Mutating a nanobody against a Limnobacter thioredoxin family protein

The target is a thioredoxin family protein from an unclassified Limnobacter. The site the nanobody recognizes consists mostly of loops, including a long stretch at the start of the chain. Every structure and binding effect described here is a computed prediction rather than a measurement.

Target sequence: MHYELPDWFKQTFLEIPADIQDAQTRGKKLLIFFHLDDCPYCAYLLQENFAQGANREKIESKFDVIAINVRGDLPVNWIDGTVYSEKQLARKLGVFATPAVLVMGPKPEVSKKIMGYKKPAVFMELLGF

Starting nanobody: EVQLVESGGGLVQPGGSLRLSCAASGSISGINVMAWYRQAPGKGRELVAGILGADRTLYADSVKGRFTISRDNAKNTLYLQMNSLRPEDTAVYYCAFQPRDRRSSRSTRYWGQGTLVTVSS

Each mutant is made from the best design so far, called the template, and compared with it. Mutations are always in the binder, whose variable loops are CDR1, CDR2 and CDR3.

The first mutant carries R102L in CDR3, where arginine forms salt bridges with target E4 and D7 and lies against D7. Once this mutation is made, the binder is predicted to grip about as tightly as the template, which is retained. Leucine loses the salt bridges but still touches D7, suggesting that the charge pairs add little net stability.

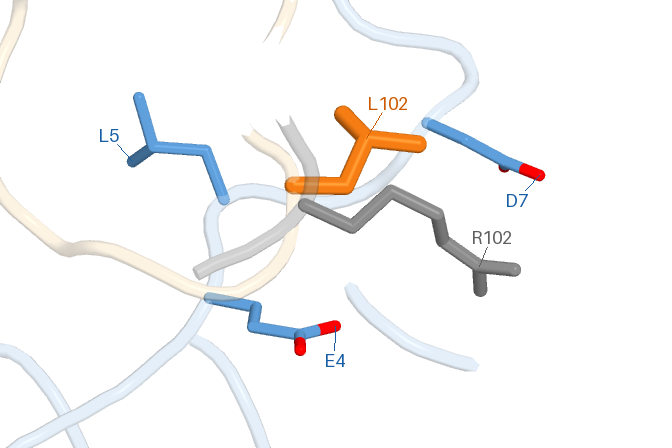
R102L beside target E4, L5 and D7, with the old side chain gray, the new one orange and target residues blue. Throughout, dashed lines are the polar contacts of just the one model drawn; the text counts only contacts that most of the models share.

R106Y replaces a CDR3 arginine that has no lasting target contact. With this mutation, the complex is expected to form more readily, and the mutant becomes the template. Tyrosine finds no steady partner either, but binder R100 gains a hydrogen bond to target Q11. The benefit may be indirect, arising from how the loop sits.

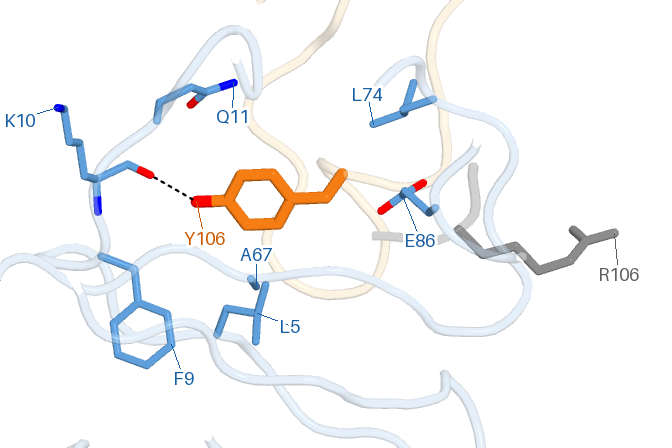
R106Y near target L5, Q11 and L74, with the old binder superimposed on the new pose.

The next mutant combines N32H in CDR1 with Q98N in CDR3. N32 rests against target Q11 and hydrogen-bonds to it, while Q98 grazes target Q11 and L74. In the model, the pair appears to leave the binder far worse at binding and is dropped. The mutant cannot be placed reliably on the target, and neither mutation can be blamed alone.

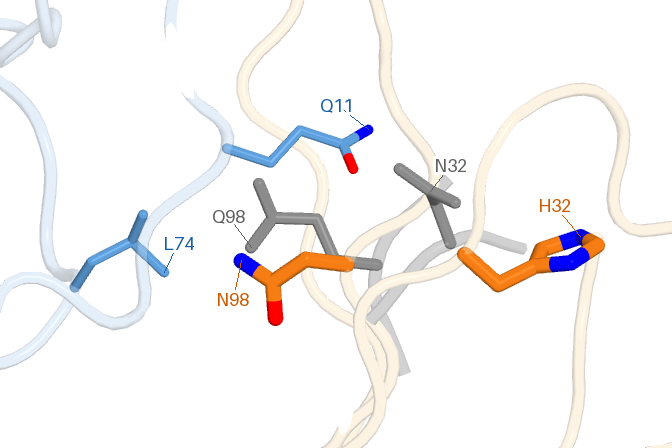
N32H and Q98N beside target Q11 and L74.

P99N and S107Y both alter CDR3, where P99 brushes target Q11 and S107 makes no consistent contact. Once both are made, the predicted grip is looser, so the template stays. No dependable binding geometry emerges to show why.

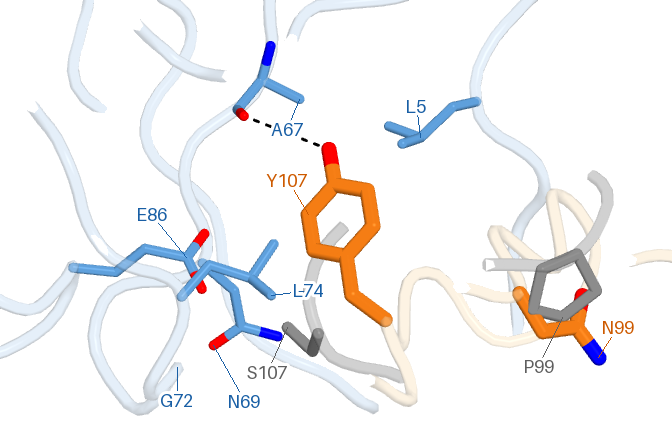
S107Y and P99N, shown with target N69, G72 and L74.

V33W in CDR1 and I51W in CDR2 introduce two tryptophans. V33 sits against target Q11 and F13, while I51 only just reaches F13. If the binder takes both, its complex is expected to form less readily, and they are set aside. Crowding is plausible, but the mutant's placement is too uncertain to confirm it.

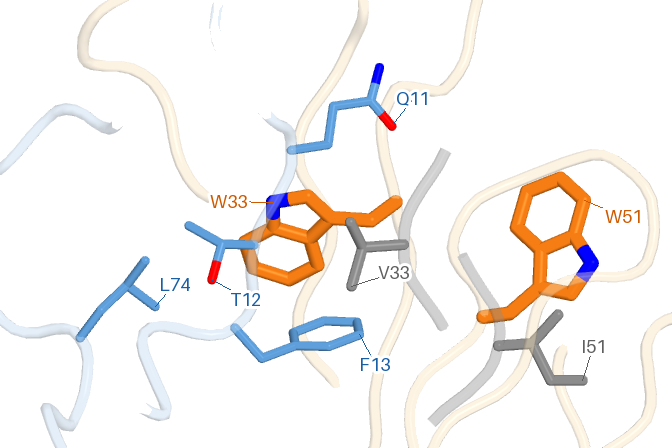
V33W and I51W near target Q11, T12 and F13.

N32R puts a long, positive side chain in place of the asparagine that hydrogen-bonds to target Q11. The modelled binder appears worse at binding, so N32 stays. Arginine may be awkward to accommodate beside Q11, although there is no trustworthy structure to check.

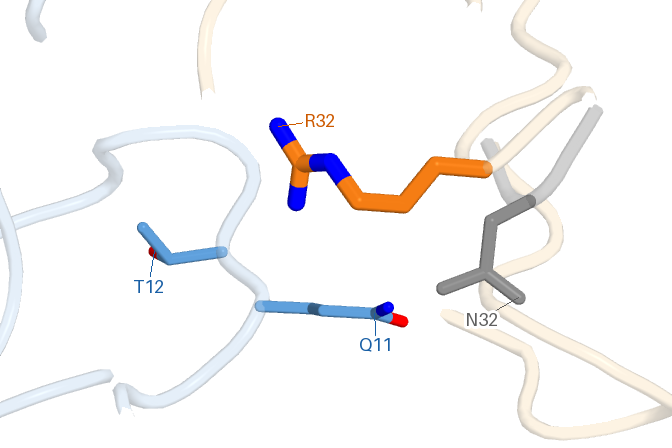
N32R beside target Q11 and T12.

R109Y replaces a CDR3 arginine that leans on target L74. Once it is made, the binder is predicted to grip far more loosely, and R109 is kept. The new contacts are unresolved. Arginine's flexible hydrocarbon stem may fit against leucine in a way that a rigid ring cannot.

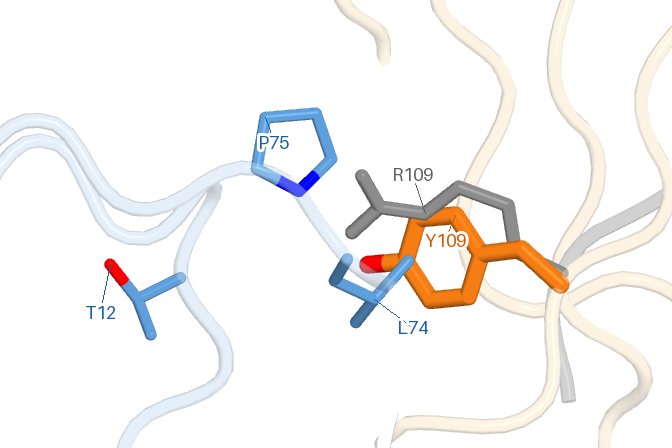
R109Y near target T12, L74 and P75.

L52Y enlarges a CDR2 leucine nestled against target Q11 and F13. The complex is expected to form less readily, so the template stands. Tyrosine touches target K10 instead. Binder N32 loses its hydrogen bond to Q11, binder L47 leaves F13, and binder Y37 moves from target P75 to F13. Binder R56 also approaches the like-charged target R26. The larger ring seems to shift the whole interface.

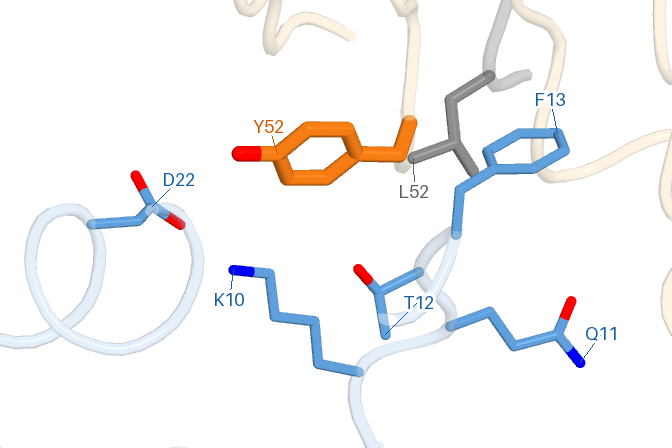
L52Y among target K10, Q11 and F13.

R100Y removes a CDR3 arginine that hydrogen-bonds to target Q11 and the backbone of target D7. In the model, this leaves the binder worse at binding, and it is discarded. Its position on the target is uncertain, but tyrosine's single hydroxyl probably cannot replace arginine's several hydrogen-bond donors.

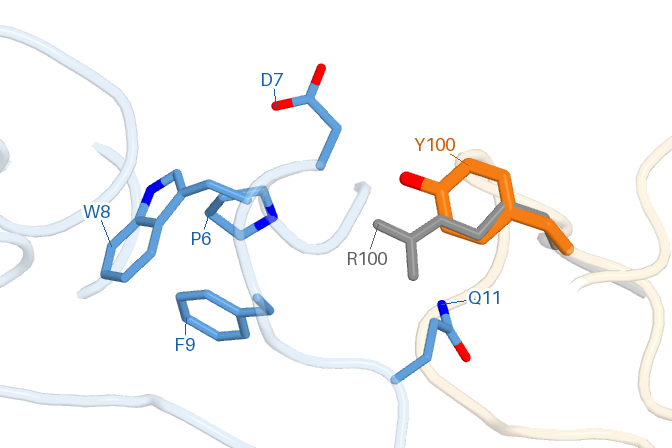
R100Y near target D7, F9 and Q11.

P99S changes only the proline that skims target Q11. Once it is made, the computed grip is looser, so proline stays. No reliable complex emerges. Since both mutants lacking P99 fare worse, its ring may help hold CDR3 in shape.

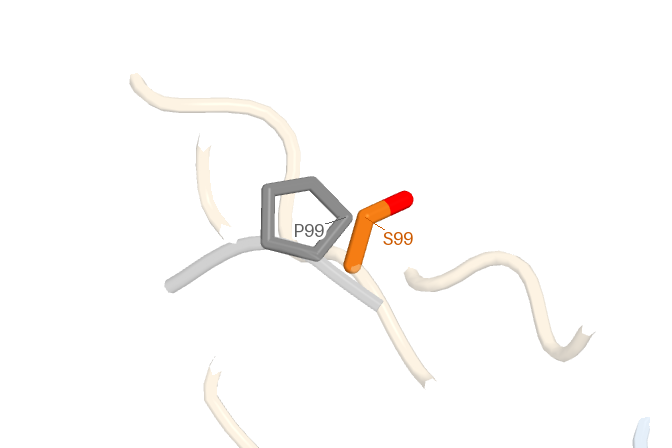
P99S, with no target residue near enough to be drawn.

S107F replaces the CDR3 serine that lacks a regular target partner. The complex is expected to form less readily, and serine is retained. The mutant has no well-defined placement. An aromatic ring may suit this position poorly, which would also fit the earlier pair containing S107Y.

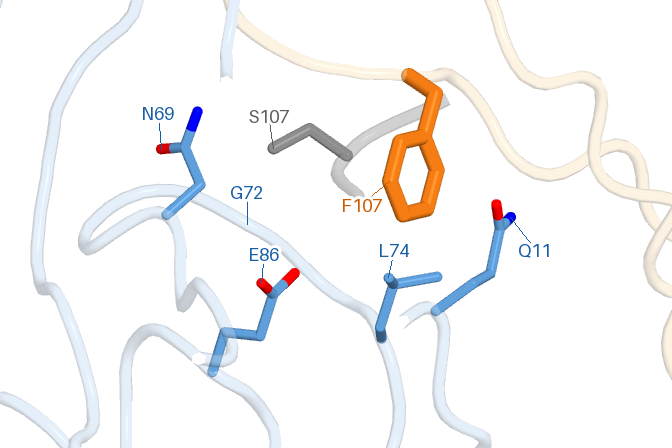
S107F superimposed on the earlier design's pose, near target N69, G72 and L74.

V33M lengthens the CDR1 side chain lying against target Q11 and F13. In the model, it appears to leave the binder better at binding, and it joins R106Y in the template. Methionine keeps both partners, and binder R100 now also presses against Q11, although binder L58 leaves F13 and binder R102 loses its salt bridge to target D7. A flexible chain may fill this space better than valine, without tryptophan's bulk.

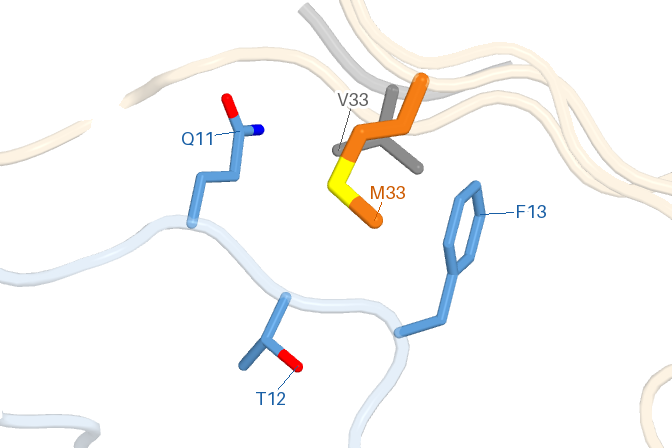
V33M beside target Q11, T12 and F13.

L58Q in CDR2 is paired with Y106F in CDR3. In the current template, L58 touches target E15, and Y106 now lies against target N69 and G72. Once both mutations are made, the predicted grip is tighter, and both are carried forward. Q58 meets target F13, F106 keeps the G72 contact, and binder R56 is no longer close to the like-charged target K10. Reduced repulsion may help, but the two mutations' contributions cannot be separated.

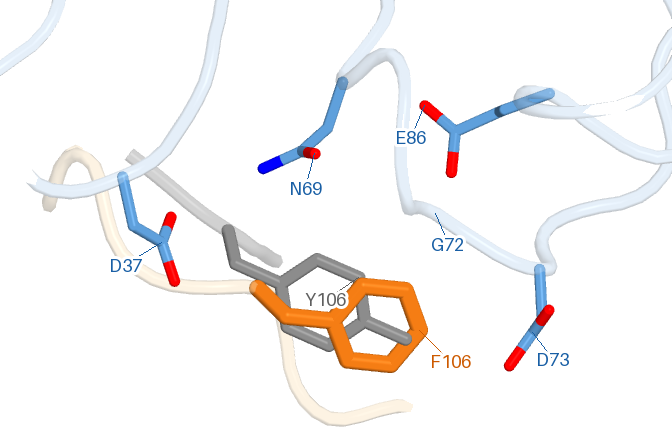
Y106F near target D37, N69 and G72.

N32M puts a nonpolar side chain where asparagine hydrogen-bonds to target Q11. The complex is expected to form about as readily, so the template is unchanged. Methionine makes no persistent contact. Among other shifts, binder L52 trades target Q11 for T12, and binder Q98 settles against target L74. The hydrogen bond seems dispensable in this template, so the earlier cost of arginine may reflect its size or charge.

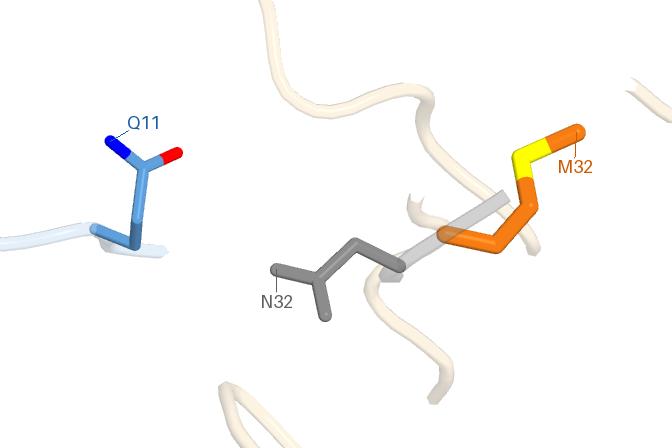
N32M beside target Q11.

M34N in CDR1 comes with S105N in CDR3. M34 scarcely reaches target F13, and S105 lightly touches target D37 and N69. In the model, the pair leaves the binder far worse at binding and is rejected. N34 remains marginal to F13, and N105 hydrogen-bonds to target H2. However, binder R100 loses its hydrogen bonds to target D7 and Q11, and binder R102 loses its salt bridge to target E4. These losses probably outweigh the new bond, though either mutation could cause them.

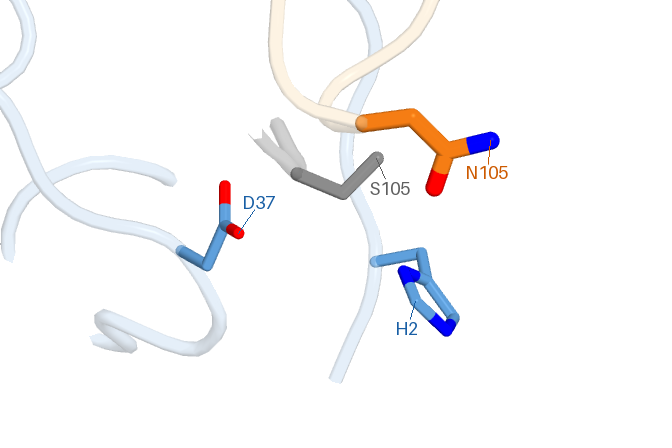
S105N beside target H2 and D37.

The best design carries V33M, L58Q and R106F, the last reached by way of tyrosine. It is predicted to bind far better than the starting nanobody, with moderate confidence in the modelled interface.

Final nanobody: EVQLVESGGGLVQPGGSLRLSCAASGSISGINMMAWYRQAPGKGRELVAGILGADRTQYADSVKGRFTISRDNAKNTLYLQMNSLRPEDTAVYYCAFQPRDRRSSFSTRYWGQGTLVTVSS

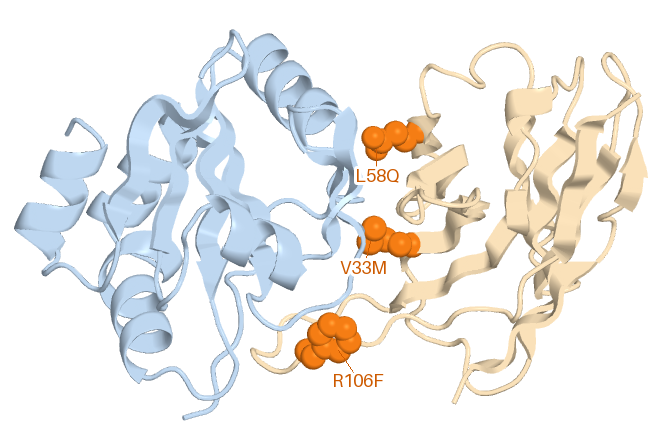
The final complex, with the target pale blue, the binder pale orange and the side chains changed by V33M, L58Q and R106F as orange spheres.

The predictions favor a binder that surrounds target F13 with mostly nonpolar side chains: M33, A35 and L47, joined by Q58. At target Q11, they favor leucine at binder position 52 and arginine at 100, which also reaches the backbone of target D7. Binder R109 covers target L74, binder Y37 and W111 meet target P75, and an aromatic residue at 106, near target G72, is preferred to arginine. Binder R102 and S104 pair backbone to backbone with target L5 and Y3, while the charge at 102 and the hydrogen bond from 32 appear optional where tested.

The predictions argue against tyrosine at binder positions 52, 100 and 109, arginine at 32, phenylalanine at 107 and replacement of P99. The pairs N32H with Q98N, V33W with I51W, and M34N with S105N are also disfavored, although their members remain untested alone.